How can a small protein grip a surface that mixes charged and oily side chains? Polar groups that give up water need new partners, while nonpolar groups need a close fit. Here a 63-residue minibinder faces that problem on an Fe-S oxidoreductase from Bacillota. Nothing is measured: all structures and effects on binding are model predictions.

Target sequence: MSTHKTTNIVDTMLTPKDYQYLYHLTAGPTPLQKNCGVLCGSVCCQPGENNDLGIYLFPGEEVMFTRRESWLIWEAQDPAEQLFPASWPNPVYFVRCTRSCPREKRPLACRFFPLAPHLQQNGDLLIIYETLDLPYSCPLITQNLPLQKTFIQTVATAWQVMLKDSRIRDFVEEESRYHEARGIPLRVLKTEP

Starting binder: MFIYFKDNEEVIEQLKSLFKKGELTPEDVKKIAKKDRRAVYRFLLRIKDEKIKEYLLSALFKI

Structure prediction before any mutation:
């Protein structure tokens, strides 16, 4: 009888139940008490004229959608062509909004915005302001508006779950090493040992 | 939020073309990075030859 290690690195992928938990966890907390879309006209939810603005779903996150949502346009893409880590599944799903989404069906990437993860070399997780070069101005980032502590904590908790998935961790590792190589100071909101 | 622009596909295609020809130089890396530094970074990470990868990554982040 062979004994199997229960290590699980090979088995560590987010399941549909993990995504259900993440959607439940992130359903209530918002960056501000009021709708931040009022500040900018919901620019992050508007498709660009060339349909360039959208988000990629995390690996397996598509299970949370029926594909019949009238506000979403779906595009399946080859992760290798889009330079995702080799661990990412084919296809990756790029989704664009044609109008504001219902909160209960809002993808996780949108729920986390404007916060992003950064993994330090020692394994500590930082929650930072997003470092992407955005084609629009987001007041949450540019005006240093005080974000709700419950939102910051929820995002931190969610990312601890997200990072159990080795594919997601691969992407975050690449982004974290990019942050370090650029040498720009990170705007840190929370540290998780 | 992961936001990706379709026009970075032109950056990716330019990098692929130059690399396939053996013509991707540090100066090309710096020039193309002005359009999309992250895309250049992610492309260079996929280079299999570690010496070429390190050489070009050095150009990407130098000064």

Each variant of the binder is compared with the parent, the best design so far.

The first variant is F2S+Y41F+F61K. Binder Phe2 rests against target Phe58 and Phe171, Tyr41 hydrogen-bonds to the target backbone at Glu174 and Tyr178, and Phe61 lies on target Tyr178, Ala181 and Arg182. The replacements are predicted to destabilize the complex. Ser2 hydrogen-bonds to target Glu175 and Phe41 keeps nonpolar contacts, but Lys61 finds no lasting partner, a possible cause.

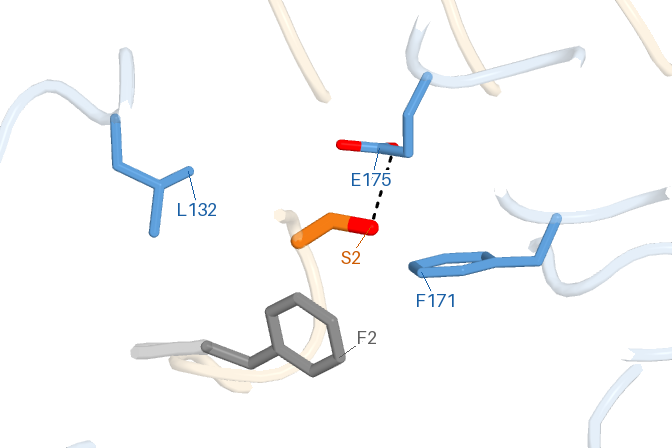
F2S near target Phe171 and Glu175, with the old side chain gray, the new one orange and target residues blue. The close-ups each come from a single predicted structure, whose polar contacts are dashed; only those that persist from model to model count as bonds in the text.

In F5Y+Y41R+F43I+L45R, Tyr41 changes along with Phe5, which meets target Asp52, Leu53 and Pro135, and Phe43 and Leu45, which meet target Leu83 and Glu174 respectively. The predicted binding call is a large loss. The binder cannot be placed reliably, so contacts offer no explanation.

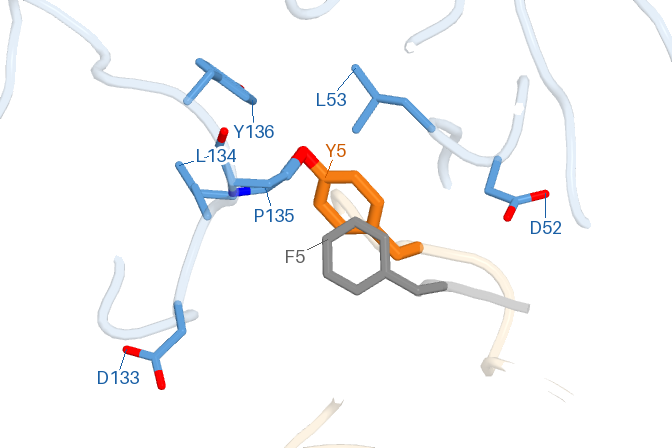
F5Y near target Asp52, Leu53 and Pro135.

F2I+E9H+R38Y+R42I alters Phe2, the peripheral Glu9 and two helix 3 arginines. Arg38 hydrogen-bonds to target Thr131 and forms a salt bridge with Glu175, while Arg42 leans on target Leu83. The modeled complex suggests much looser binding. Ile2 preserves its contacts, but Tyr38 loses the hydrogen bonds and salt bridge, plausibly leaving those polar groups poorly satisfied.

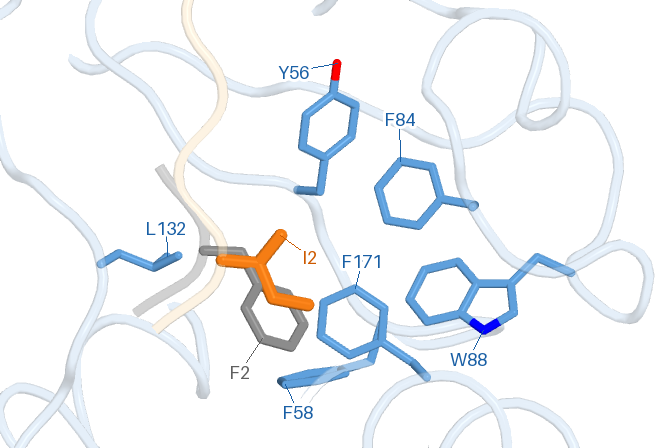
F2I near target Phe58 and Phe171.

I3T+Y4R+F61L replaces Ile3 and Tyr4, which only graze the target around Gly54, and Phe61, which lies along the target helix bearing Tyr178. Our model suggests that recognition suffers. Arg4 reaches target Phe94, but Leu61 retains only Ala181, so reduced coverage of that helix may contribute.

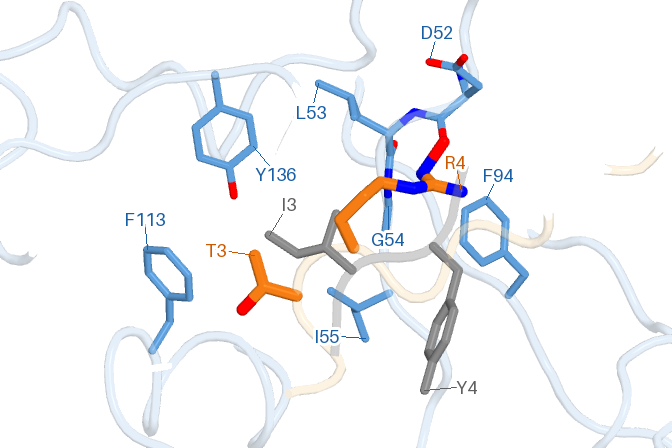
Y4R and I3T near target Gly54, Ile55 and Phe94.

I3L+K6L+R46Y changes Ile3 and two salt-bridging residues. Lys6 pairs with target Glu75, and Arg46 pairs with target Glu174 while hydrogen-bonding to the backbone of Leu83 and Phe84. The prediction flags a possible large affinity loss. No dependable pose emerges, though neither leucine nor tyrosine could supply the missing charges.

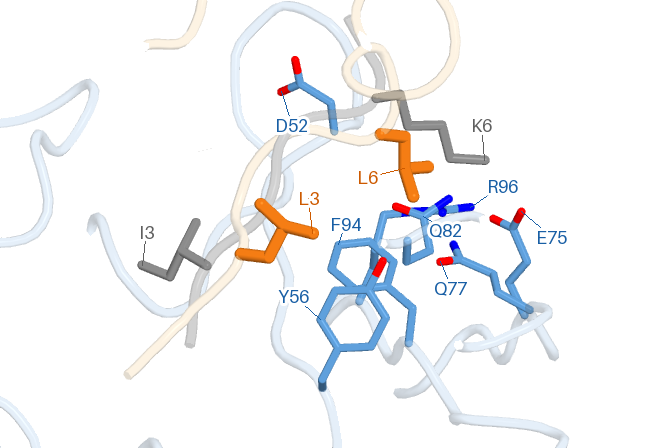
I3L and K6L near target Tyr56, Glu75 and Phe94.

K16R+R38K+R42F exchanges Lys16, salt-bridged to target Glu81, and the arginines facing target Thr131 and Leu83. Binding drops sharply, per the model. Arg16 and Lys38 keep their salt bridges, but Lys38 loses target Thr131 and Leu132. Lysine's single amino group probably cannot bridge partners as arginine's broad guanidinium does.

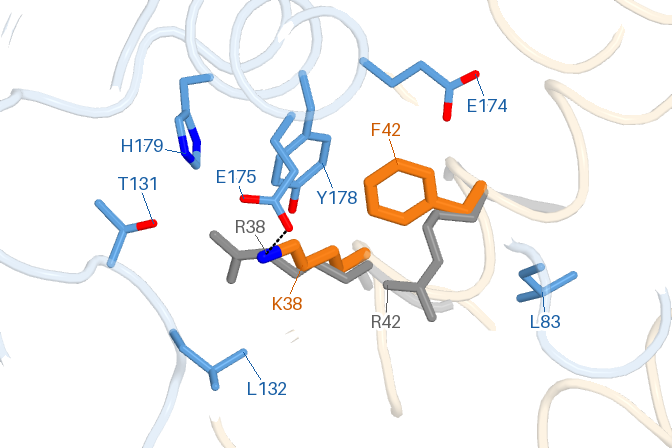
R38K and R42F near target Leu83, Thr131 and Glu175.

F5E+I12V+Y41F+R42N alters Phe5 beside target Pro135, Tyr41 beside target Tyr178, and Ile12 and Arg42, both against target Leu83. The complex is predicted to be greatly destabilized. The pose is too uncertain to reveal why.

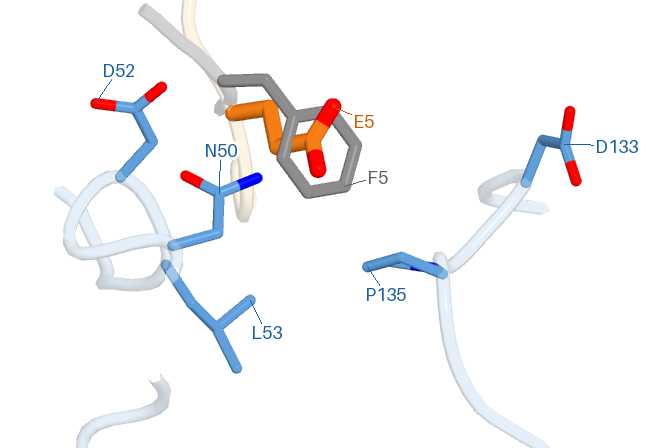
F5E near target Asp52 and Pro135.

M1F+F5M+K6Q+F43M replaces Met1, whose backbone hydrogen-bonds to target Glu130, together with Phe5, Lys6 and Phe43, which contact target Pro135, Glu75 and Leu83 respectively. The computed binding call is essentially no change, and the parent stays. Phe1 gains target Pro117, Trp159 and Phe171, perhaps offsetting the faded contacts at positions 5 and 6. Met43 still meets target Leu83.

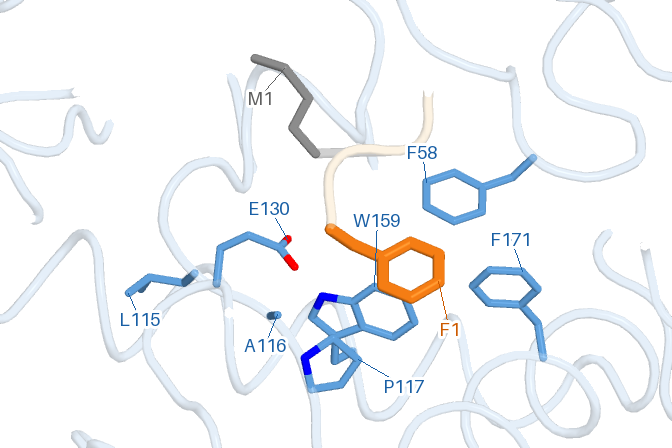
M1F near target Pro117, Trp159 and Phe171.

Y4F+R38K+R42Q changes the lightly engaged Tyr4 and the arginines at target Thr131 and Leu83. The modeled complex suggests far looser binding. Gln42 still touches target Leu83, but Lys38 again keeps its salt bridge without reaching Thr131, suggesting that charge alone is insufficient.

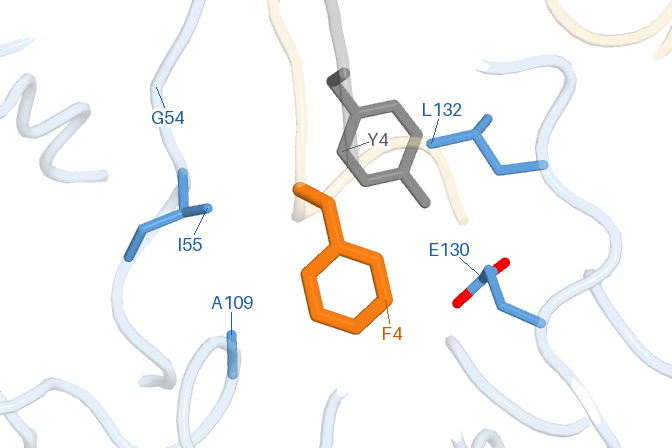
Y4F near target Gly54 and Ile55.

In R37A+A39T+Y41F, Arg37 starts against target Tyr178 and close to the positive Arg182, Ala39 skims target Leu83, and Tyr41 bonds to the target backbone. Our model suggests enhanced recognition, and this variant becomes the parent. Ala37 keeps target Tyr178 without the charge repulsion, Phe41 lies on target Arg177 and Tyr178, and binder Leu60 and Lys62 gain backbone hydrogen bonds. Relieved repulsion is a plausible reason, although no replacement is isolated.

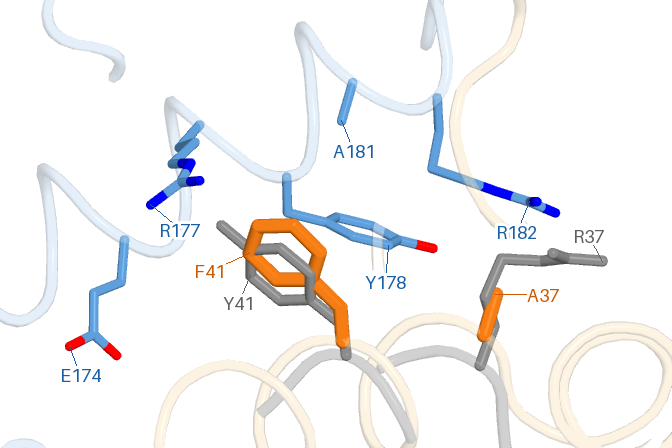
Y41F and R37A near target Arg177, Tyr178 and Arg182.

F2Y+R38D+L45K+K62Q alters Phe2, now against target Ala109 and Phe113, along with Arg38, Leu45 and Lys62, which engage target Glu175, Glu174 and Ala181 respectively. The prediction flags a possible steep fall in affinity. The binder shifts and Gln62 disengages. Asp38 puts a negative charge beside target Glu175, probably turning attraction into repulsion.

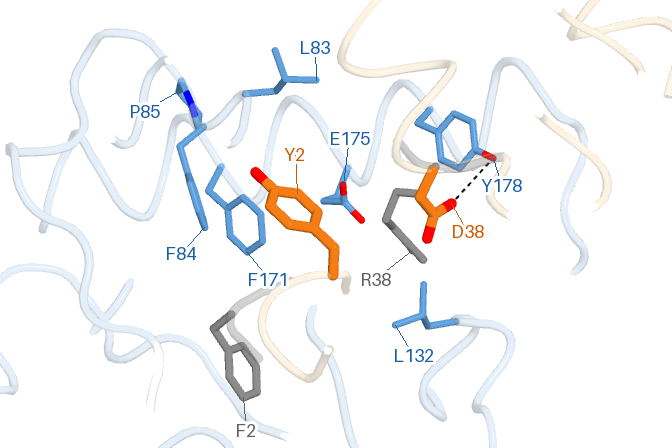
F2Y and R38D near target Phe84, Phe171 and Glu175.

Y4D+K6V+R38K+R42A replaces Tyr4, now against target Phe94 and backbone-bonded to Gly54, and Lys6, paired with target Glu75. It also removes Arg38 and Arg42, which bond to target Thr131 and the Gln82 backbone respectively. Binding falls steeply, per the model. All these polar links disappear, so the cost may be shared.

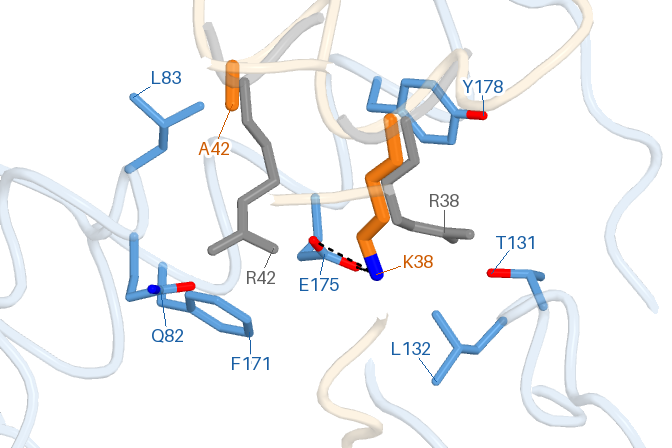
R38K and R42A near target Gln82, Thr131 and Glu175.

M1L+Y4F+F43M+L60Q changes residues touching target Phe171, Phe94, Leu83 and Arg182, in that order. Predicted stability is about unchanged, and the parent is retained. Leu1 adds target Trp159, Phe4 keeps the backbone bond to Gly54, and Met43 holds Leu83, while Gln60 loses contact. The nonpolar exchanges appear tolerated.

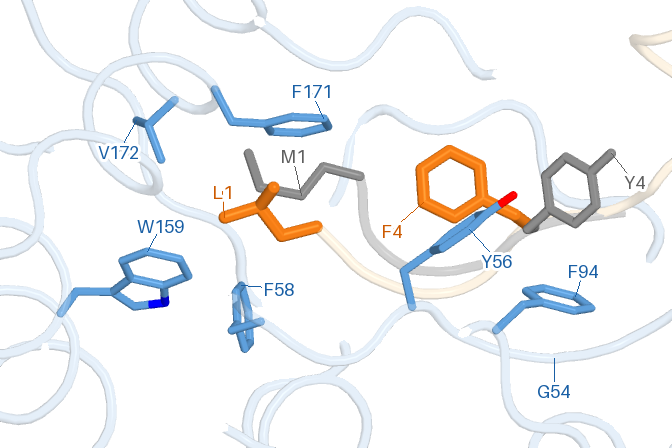
M1L and Y4F near target Tyr56, Trp159 and Phe171.

F5L+F43M+R46L alters Phe5 at target Leu53 and Pro135, Phe43 at target Leu83, and Arg46, which links target Leu83 to Glu174. The predicted binding call is a large loss. Leu5 disengages, and Leu46 keeps only nonpolar contact with target Leu83. Since earlier variants tolerate Met43 and weakened contact at position 5, the lost polar bonds of Arg46 are the likelier cause.

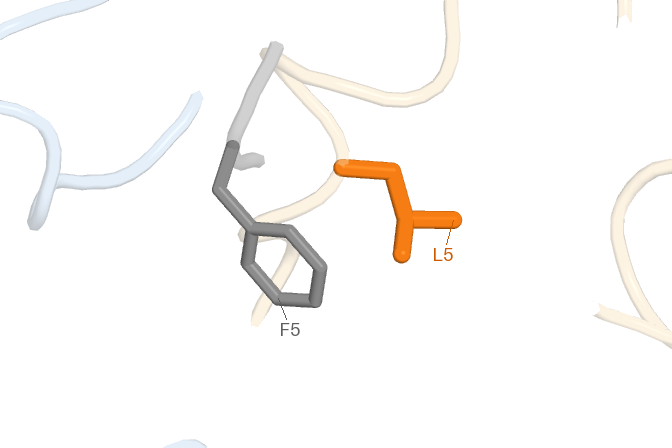
F5L, with no target residue near enough to draw.

F41Q+R46V+E54D+L60A changes Arg46 again, with Phe41 on target Tyr178, binder Glu54 salt-bridged to target Arg177, and Leu60 backbone-bonded to target Arg182. Modeling suggests much weaker binding. Without a trustworthy pose, the cause remains unresolved.

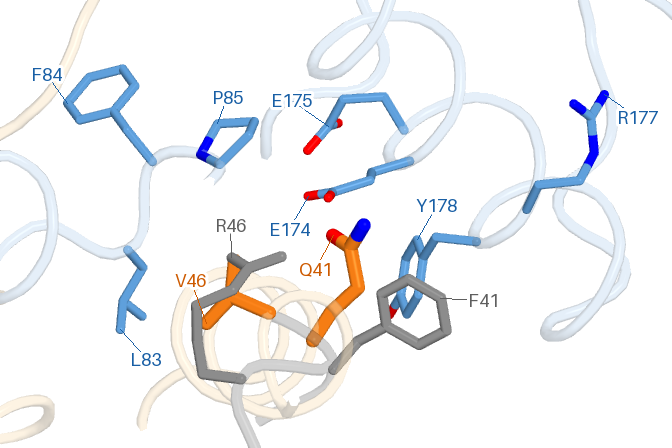
R46V and F41Q near target Leu83, Glu174 and Tyr178.

F2S+Y4H+F5Q+D7P remodels the N-terminal loop, where Phe2 meets target Ala109 and Phe113, Tyr4 meets Phe94, Phe5 meets Leu53 and Pro135, and Asp7 has no stable partner. Our model suggests improved recognition, making this the new parent. Ser2 hydrogen-bonds to target Glu175, while His4 takes over Ala109 and Phe113 and adds Ile55. Gln5 reaches target Leu132, Pro7 meets Gln82, and binder Ile3 pairs with the target Tyr56 backbone. F2S also appears in an unfavorable variant, so the benefit may depend on the loop reseating as a whole.

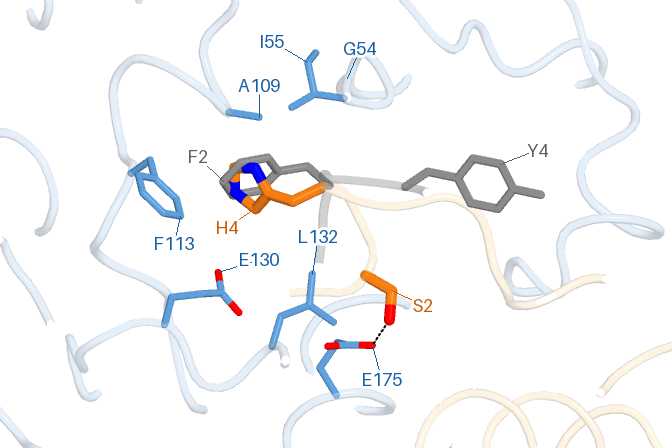
Y4H and F2S near target Ile55, Phe113 and Glu175.

H4F+R38K+R42S+R46A replaces His4, seated on target Ile55, Ala109 and Phe113, and the three arginines that bond to target Thr131, Gln82 and Leu83. The prediction flags a possible large affinity loss. Phe4 extends to target Leu132 and Leu134, but the arginines' hydrogen bonds and the salt bridge to target Glu174 vanish. The added nonpolar contact apparently cannot compensate.

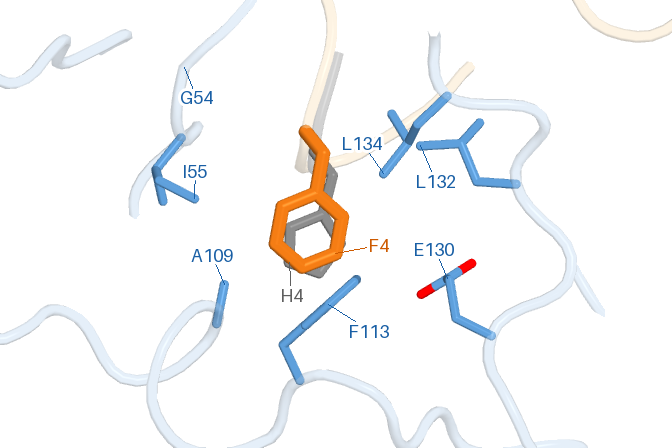
H4F near target Ile55, Phe113 and Leu134.

The best design combines R37A+A39T+Y41F with F2S+Y4H+F5Q+D7P. It is predicted to bind far better than the start, with a confidently modeled interface.

Final binder: MSIHQKPNEEVIEQLKSLFKKGELTPEDVKKIAKKDARTVFRFLLRIKDEKIKEYLLSALFKI

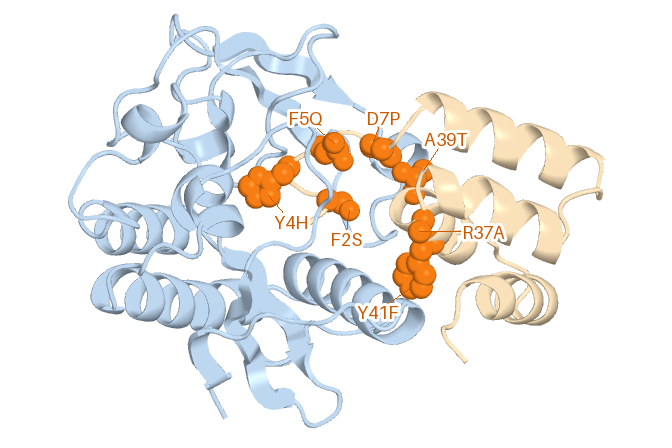
The final complex, with the target pale blue, the binder pale orange and side chains changed from the start as orange spheres.

For this target, the predictions favor arginines on binder helix 3: Arg38 for target Thr131 and Glu175, Arg42 for the Gln82 and Leu83 backbone, and Arg46 for Leu83 and Glu174. Every variant removing any of them fares far worse, although none tests one alone. Nearby, they favor a small neutral residue at binder position 37 and an aromatic ring at 41 against target Tyr178, with Phe61 retained and a nonpolar residue at 43 against target Leu83.

In the binder's N-terminal loop, the favored arrangement places nonpolar residues at 1 and 3 against target Phe171, a small hydrogen-bonding residue at 2 beside Glu175, and a ring at 4 against Ile55 and Phe113. The predictions argue against lysine or an acid at binder position 38, positive charge beside target Arg182, and trading the arginines' polar bonds for extra nonpolar contact.